# Fitting a nanobody to a TusA family sulfurtransferase

A lone arginine supplies the only positive charge at this site on a TusA family sulfurtransferase from an unclassified Psychrobacter. It sits on a helix beside a strand rich in tyrosine, and across that strand lies another helix bearing glutamates. The binder is a 113-residue nanobody.

Target: MSLSAHTAPTDAQPWLAKLPTEITETLTAPIETFIDGRNLACPMPLLKTKVGLRTVNMGNMLYLLATDPNSQTDIQAFCRQSNLPLYQYTTPNDTTEGFVYHFFILKSQ

Starting nanobody: QVQLQESGGGLVQPGGSLRLSCAASGTDISFNIMGWYRQAPGKERELVASILSQGITRYAESVEGRFTISRDNVKNTLYLQMNSLKPEDTAMYYCRDISYQSWGQGTQVTVSS

The predicted pose of the binder on its target:
């Protein structure tokens, strides 16, 4: 089962459309919360993630975008210490040099 | 920055087994979506197997039940165990870090009498 327009917030849909089948067919849990953390410096993407996870139901996901490369280390360390599954994907940033980092965090605890 | 180095390919008879390895550097693969792809002559590169951080795996129908993807997070290494090999499995096999869209250089697998 894959991610679809019906299982995620509306503002996440254009970003989900950029993902290849390998991602969308594998990530089957609903996305309850989408955080557009592009152009925010660390630690802001992590802080928004911590707040956002409070409202995500068990078994569902939070979807975060970031452009600060240091957010990768922040998010990875947080998920490791919290024992939360993390799935990552990277796309080119269409408007600037660099990348958009996509993080899917499963609320399993 | 991500670097992937495959090894373990070779020539094997039908019904044989091979284990491919992919040593990764420049990333911690424990959080990455990783995959093995293959490309036979005259064909497009195709996904053979993929694995996520929680060990969720997917396989192409043509290899399911015969191939097993796994990883060792301590060694930062991805594996593909290939059993019951068929001539149709002959291809160049590539390790891919799907999360960062990086490719290895490939290792040849040839299944022939």

All structures here are predicted, and every outcome comes from a computed score of the interface, with no experiment behind it. Residues are numbered sequentially along each chain, without an antibody numbering scheme, and CDR1, CDR2 and CDR3 are the nanobody's binding loops. Each round alters the parent, the best design so far, and only a superior variant replaces it.

## CDR3 and the acidic residue of CDR1

Round 1. What happens when Gln101Leu puts a hydrophobic side chain into CDR3?

Result: The variant is far inferior by the score. The binder's glutamine lies against target Tyr89 and hydrogen bonds to the backbone of target Thr90. Leucine cannot make that side-chain bond, which may explain why the model finds no reliable placement for the nanobody.

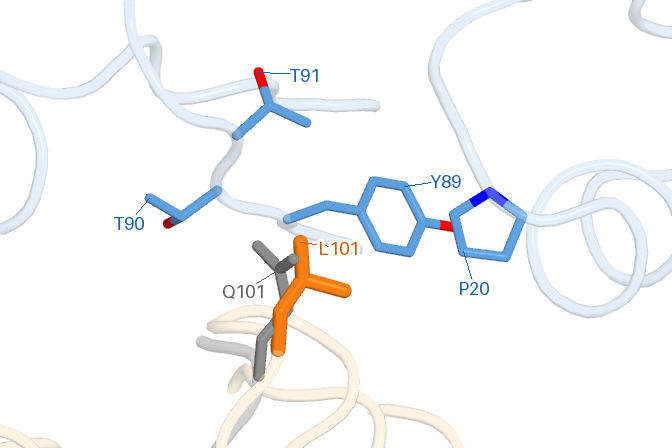
Gln101Leu near target Tyr89 and Thr90, with the old side chain gray, the new one orange and target residues blue. These views use one predicted model apiece and draw its polar contacts as dashes; the description keeps to bonds found in a majority of the models.

Round 2. How does Ile98Tyr, an enlargement in the same loop, fare?

Result: By the score, it is inferior. Tyrosine keeps the isoleucine's contacts with target Glu22 and Tyr89 and adds Ile23. Binder Phe31 gains a backbone hydrogen bond with target Gln88, but binder Asn32 and Tyr100 lose their bonds to that residue. The ring may be shifting its neighbours.

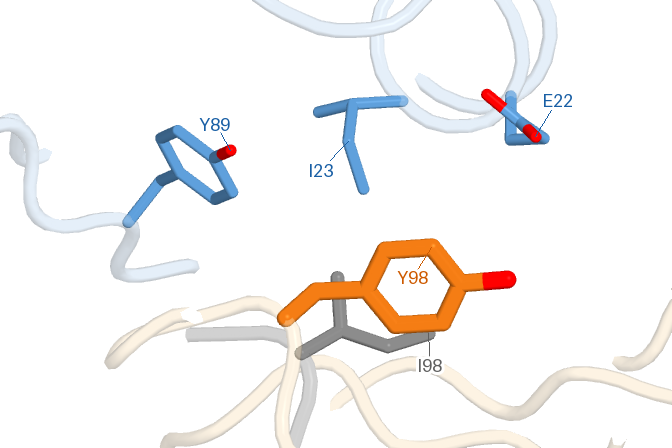
Ile98Tyr beside target Glu22, Ile23 and Tyr89.

Round 3. What follows when Asp28Gln removes a negative charge from CDR1?

Result: The score rates it far inferior. The binder's aspartate forms a salt bridge with target Arg80, the site's lone arginine, and with neutral glutamine the binding mode becomes uncertain. This parent probably depends on that pairing of charges.

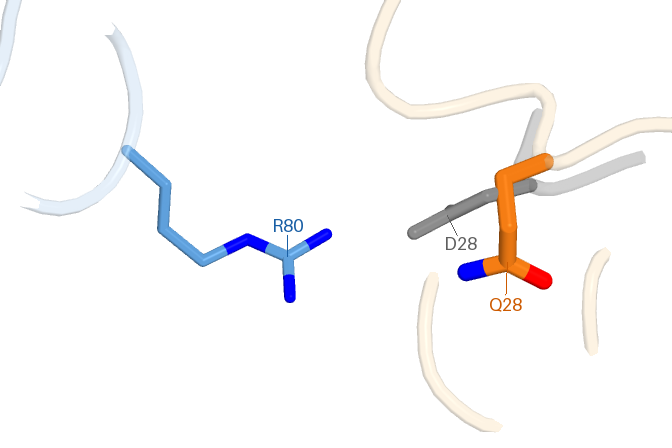
Asp28Gln opposite target Arg80.

Round 4. What does Tyr100Asn do by trading a CDR3 ring for a small amide?

Result: Variant and parent are about level, so the parent stays. Tyrosine hydrogen bonds to target Gln72 and Gln88 and rests against Thr90, whereas asparagine hydrogen bonds to Thr90. Target Gln88 also loses its bond with binder Asn32 and gains a backbone bond with Phe31. The new bonds may offset those lost.

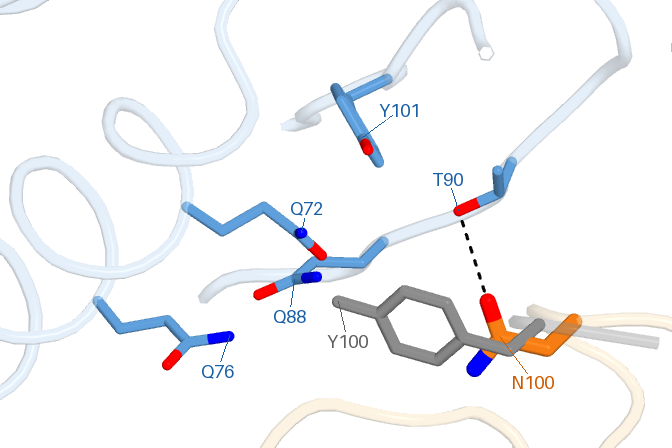
Tyr100Asn among target Gln72, Gln88 and Thr90.

Round 5. How does Gln101Tyr, aromatic but polar at its tip, compare?

Result: It proves far inferior by the score, and no dependable complex emerges. Tyrosine's hydroxyl sits at the end of a rigid ring, probably ill placed to copy the glutamine's bond to the target's Thr90 backbone. Together with leucine, it suggests that this position needs a flexible amide.

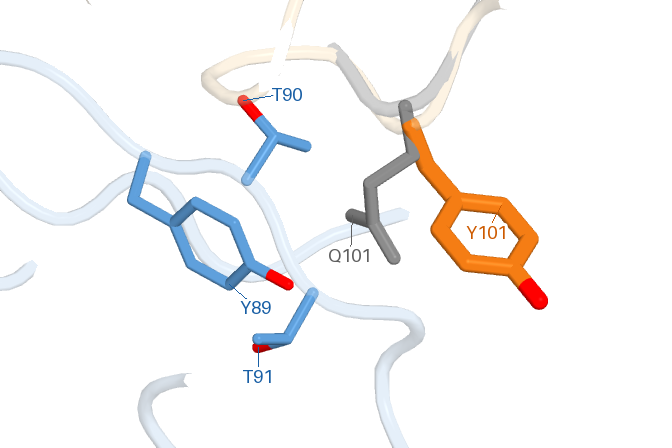
Gln101Tyr next to target Tyr89 and Thr90.

## The loops around the target's strand

Round 6. What comes of Asp28Ile + Leu52Thr + Tyr100Leu, a change in each loop?

Result: The combination is far inferior by the score, with no trustworthy placement. It removes the charge facing target Arg80, shortens the leucine touching target Thr26 and Tyr87, and deletes the hydroxyl bonding to target Gln72 and Gln88. The lost charge recalls round 3, but the effects cannot be separated.

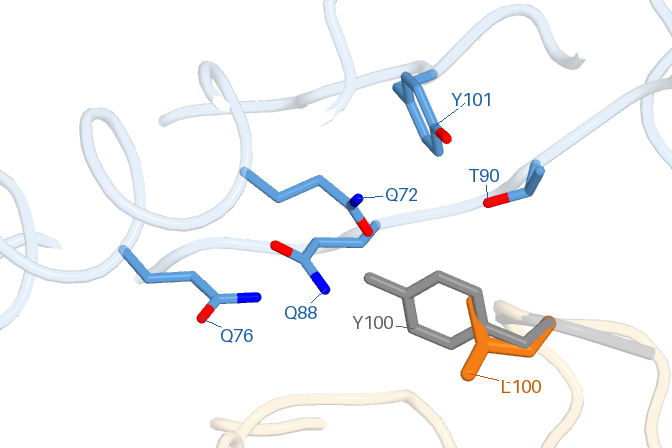
Tyr100Leu near target Gln72, Gln88 and Thr90, with the variant laid onto the parent's pose.

Round 7. And what of Phe31Asn + Ile56Ala + Tyr100Leu, which shrinks a side chain in each loop?

Result: This set is far inferior by the score. In the parent, binder Phe31 nestles against target Gln76, Arg80 and Leu86, while Ile56 only grazes target Tyr87. The variant has no settled binding mode. Losing the broad phenyl ring is a plausible cause, though the Tyr100 hydroxyl disappears too.

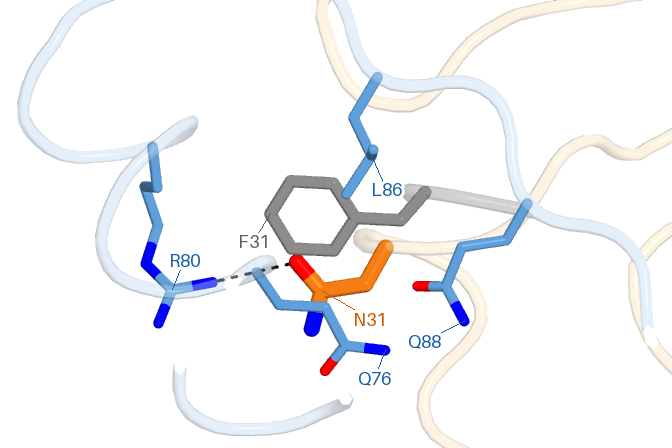
Phe31Asn beside target Gln76, Arg80 and Leu86.

Round 8. How does Ser30Glu + Gln54Glu + Ser99Thr, adding two acids and a methyl group, turn out?

Result: Superior by the score, it becomes the parent. Binder Ser30 only brushes target Arg80, but the longer, charged glutamate forms a salt bridge with it. Binder Glu54 keeps the contact with target Pro85 and adds packing and a hydrogen bond with Tyr87. Binder Thr99 preserves serine's bonds to target Gln88 and Thr90 while also leaning on Gln88. That glutamine gains a bond to the binder's Phe31 backbone and loses one to Tyr100. This round alone cannot assign the credit.

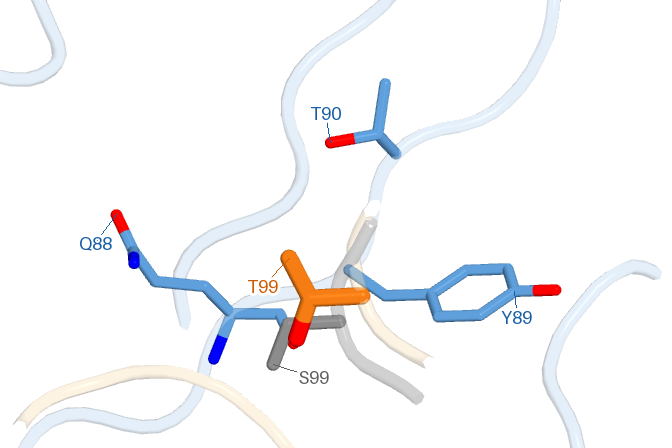
Ser99Thr along target Gln88, Tyr89 and Thr90.

Round 9. What happens when Tyr100Arg brings a positive charge to CDR3?

Result: The variant comes out far inferior by the score, and its placement is unresolved. The parent's tyrosine bonds to target Gln72 and touches Thr90. Neither partner is acidic, so a long, charged side chain may be hard to accommodate where the small, neutral asparagine was tolerated.

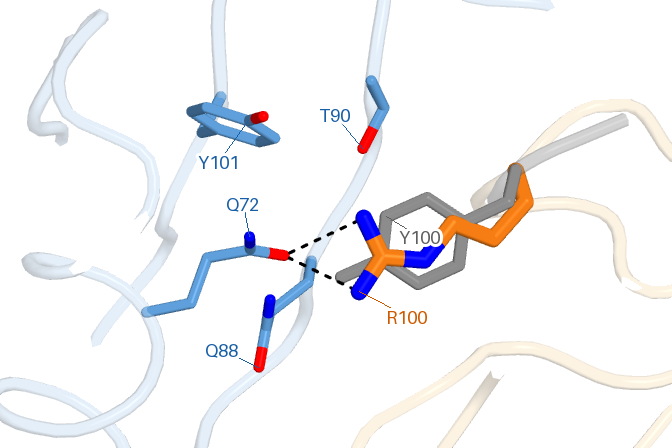
Tyr100Arg near target Gln72, Gln88 and Thr90.

Round 10. Does the picture differ with Asn32Asp + Ser53Thr + Tyr100Arg?

Result: It is again far inferior by the score, with no credible complex. In the parent, binder Asn32 skims target Gln88 and Ser53 bonds to the backbone of target Leu86. Since Tyr100Arg alone causes a similar drop, we learn little about the other two changes.

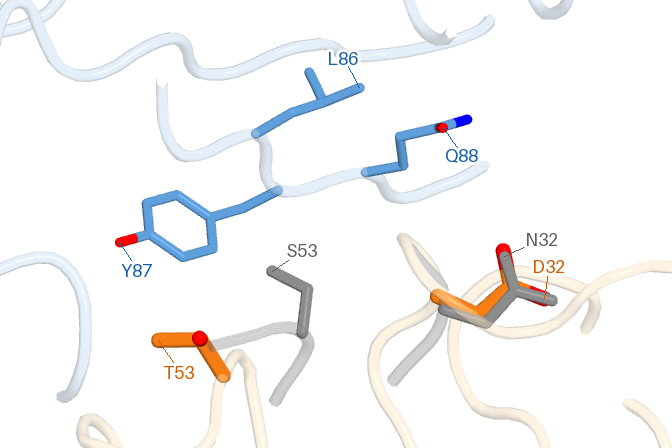
Ser53Thr and Asn32Asp beside target Leu86, Tyr87 and Gln88.

## CDR2 and the rest of the interface

Round 11. What does Glu54Gln, restoring the original CDR2 residue, do?

Result: It is superior by the score and is carried forward. Glutamine still touches target Pro85 but gives up the contacts with Tyr87, and binder Phe31 loses its bond to target Gln88. Meanwhile binder Leu52, Ser53 and Ile98 gain packing with target Leu27, Tyr87 and Glu22, respectively, which may outweigh those losses. The new parent carries only Ser30Glu + Ser99Thr, so that pair suffices to improve on the start.

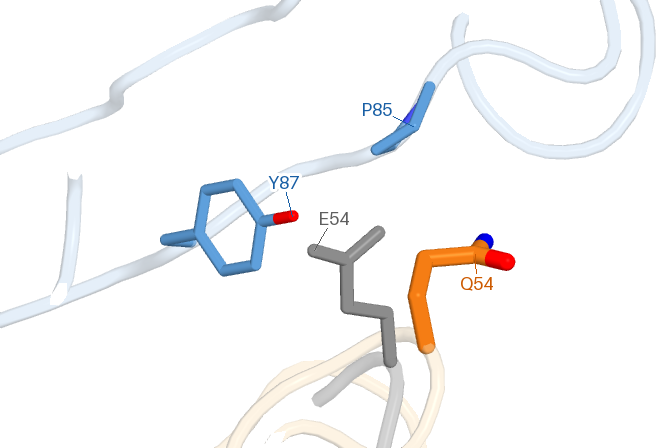
Glu54Gln beside target Pro85 and Tyr87.

Round 12. How does Leu52Gln, making a CDR2 position polar, fare?

Result: The score finds it inferior. Leucine touches target Thr26, Leu27 and Tyr87, and glutamine fails to keep Leu27. Binder Gln54 gains contact with target Tyr87, but Phe31, Ser53 and Ile56 each lose some packing. An amide probably offers this patch too little nonpolar surface.

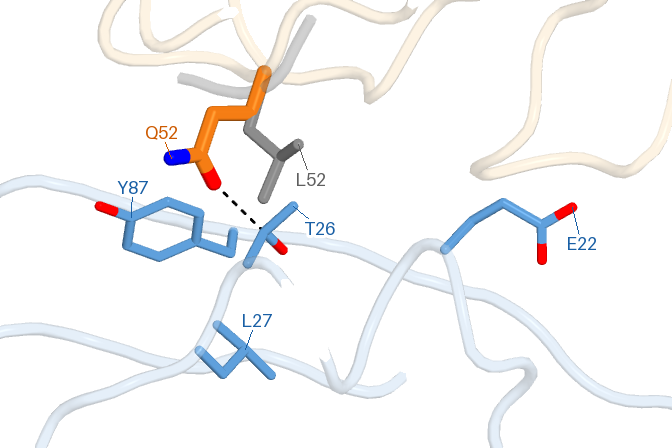
Leu52Gln among target Thr26, Leu27 and Tyr87.

Round 13. What about Arg58Asn, a shorter, neutral residue in CDR2?

Result: This change is inferior by the score. The binder's arginine forms a salt bridge with target Glu25, whereas asparagine makes only glancing contact with Thr26. Binder Arg96 picks up a salt bridge with target Glu22, but Phe31 and Ile56 lose packing. Reach and positive charge both seem useful beside this acidic helix.

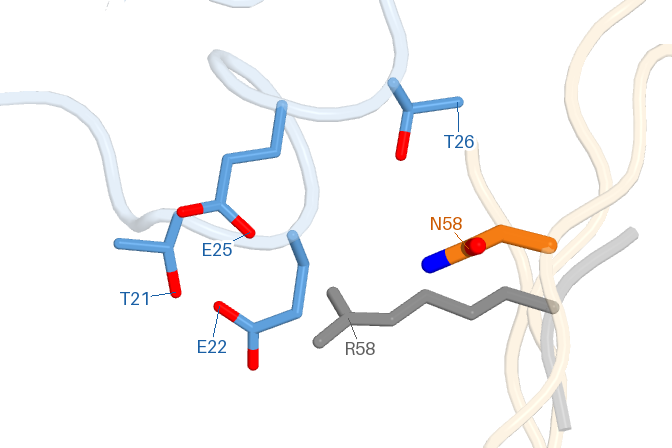
Arg58Asn facing target Glu22, Glu25 and Thr26.

Round 14. Back in CDR3, where does Tyr100Gln land?

Result: The variant is inferior by the score. Tyrosine bonds to target Gln72 and lies against both it and Thr90, while glutamine hardly meets either. Unlike asparagine in an earlier parent, it finds no replacement hydrogen bond, so precise geometry seems to matter more than polarity alone.

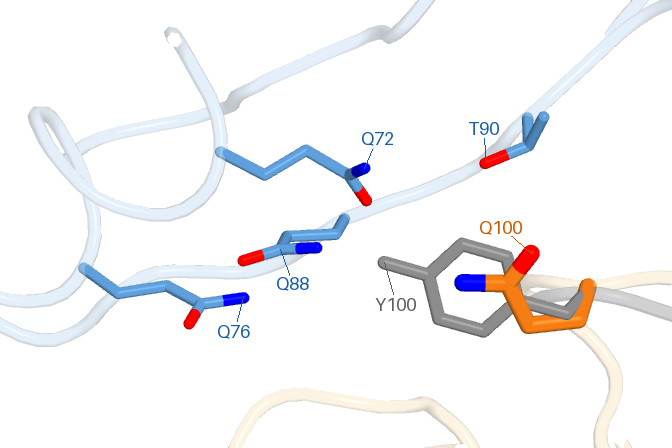
Tyr100Gln near target Gln72 and Thr90.

Round 15. What follows when Leu52Tyr places an aromatic ring in CDR2?

Result: The variant is superior by the score and takes over as parent. Tyrosine keeps the contacts with target Thr26, Leu27 and Tyr87, extends to Glu22 and Ile23, and hydrogen bonds to Glu22. Binder Arg58 and Gln101 gain bonds to target Thr26 and Thr90, respectively, although Phe31, Ile56 and Ile98 shed some packing. The ring probably supplies the nonpolar surface that glutamine lacks, while its hydroxyl suits the nearby acid.

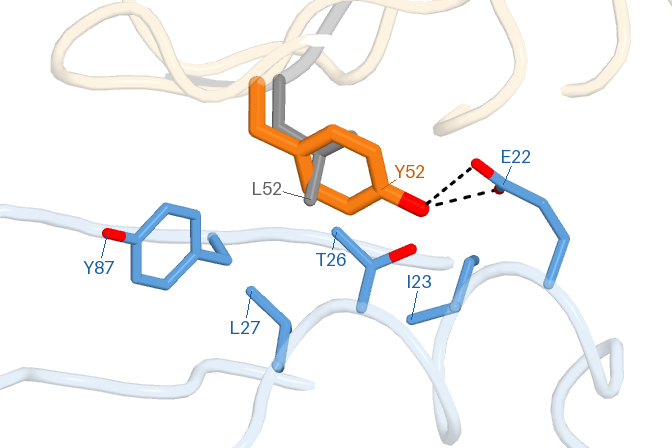
Leu52Tyr among target Glu22, Ile23, Thr26, Leu27 and Tyr87.

Round 16. How does the same residue do nearby, as Arg58Tyr?

Result: By the score it is far inferior, and the model cannot place it with confidence. In this parent, the arginine touches and hydrogen bonds to target Thr26. A rigid, neutral ring probably cannot stand in for a flexible, positive chain near the target's glutamates.

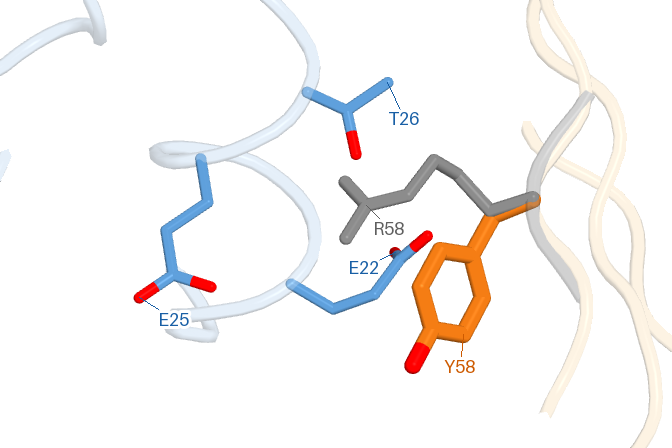
Arg58Tyr near target Glu22, Glu25 and Thr26, with the variant laid onto the parent's pose.

Round 17. What does Asp28Ala + Tyr52Thr + Ile98Phe produce?

Result: The trio is far inferior by the score. Binder position 28 has no consistent target contact before or after. Threonine at 52 retains only target Thr26, and phenylalanine at 98 trades target Tyr89 for Glu22. Binder Asn32 and Arg58 lose hydrogen bonds and Ser53 loses packing, while Phe31 and Gln54 gain some. The shrunken contact at 52 is a likely contributor, but it is not tested alone.

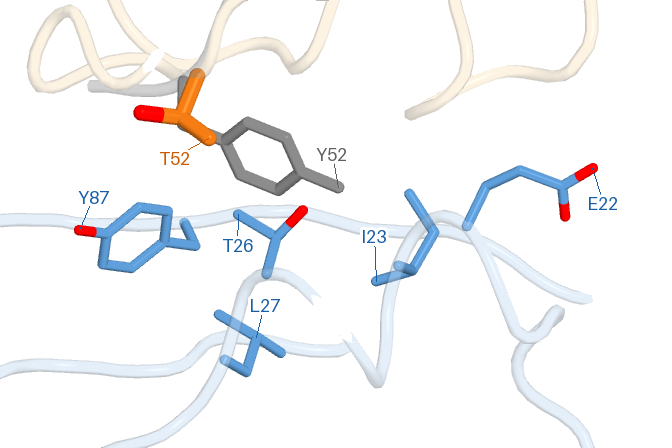
Tyr52Thr among target Glu22, Ile23, Thr26, Leu27 and Tyr87.

Round 18. What does Gln54Glu do in the present parent?

Result: The score is essentially unchanged, and the parent stays. Either side chain touches target Pro85, though with glutamate binder Ser53 loses contact with target Tyr87. The contacts do not clearly explain why glutamine's advantage in round 11 fades here.

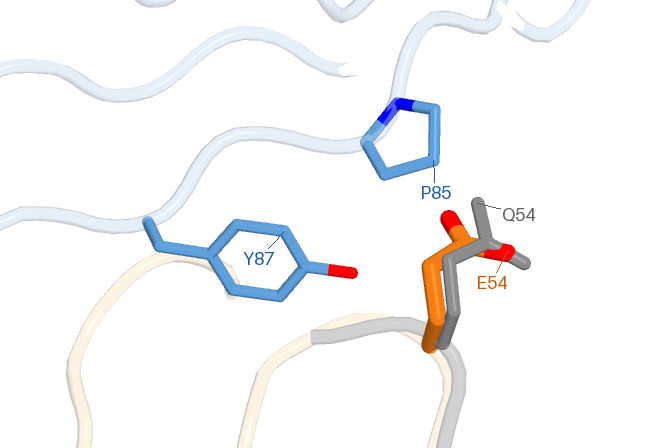
Gln54Glu beside target Pro85 and Tyr87.

## The whole interface

The best design comes from round 15 and carries Ser30Glu + Leu52Tyr + Ser99Thr. It is far superior to the start by the score, and its interface is predicted with confidence.

Final nanobody: QVQLQESGGGLVQPGGSLRLSCAASGTDIEFNIMGWYRQAPGKERELVASIYSQGITRYAESVEGRFTISRDNVKNTLYLQMNSLKPEDTAMYYCRDITYQSWGQGTQVTVSS

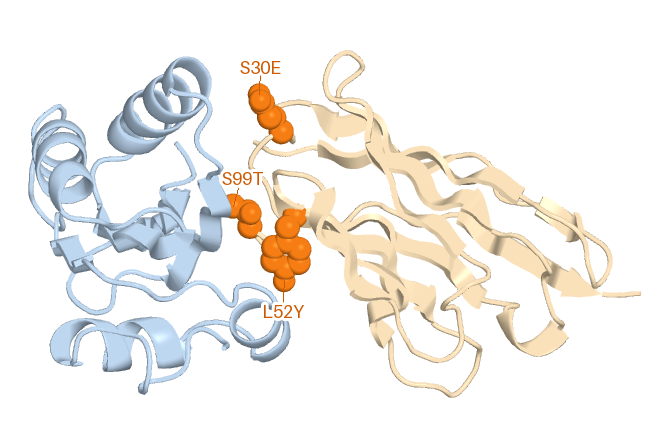
The final complex, with the target pale blue, the binder pale orange and the side chains that differ from the start as orange spheres.

What does this target want from a binder? At target Arg80, the predictions favor an acidic partner in CDR1, initially Asp28 and finally Glu30, with binder Phe31 lying alongside. Along the target's strand they favor binder Thr99 bonding to the backbone of Gln88 and Thr90, although its benefit is never separated from that of Glu30. Binder Ile98 and Gln101 lie against target Tyr89, with the glutamine also bonding to Thr90, and binder Tyr100 reaches target Gln72.

Between the acidic helix and target Tyr87, the predictions favor tyrosine at binder position 52, combining broad packing with a hydrogen bond to Glu22, and a long, positive arginine at 58. Position 54 accepts glutamine or glutamate, with glutamine ahead in one setting.

They disfavor leucine or tyrosine at binder position 101, tyrosine at 98, arginine or glutamine at 100, glutamine at 52, asparagine or tyrosine at 58, and leaving target Arg80 without an acidic partner.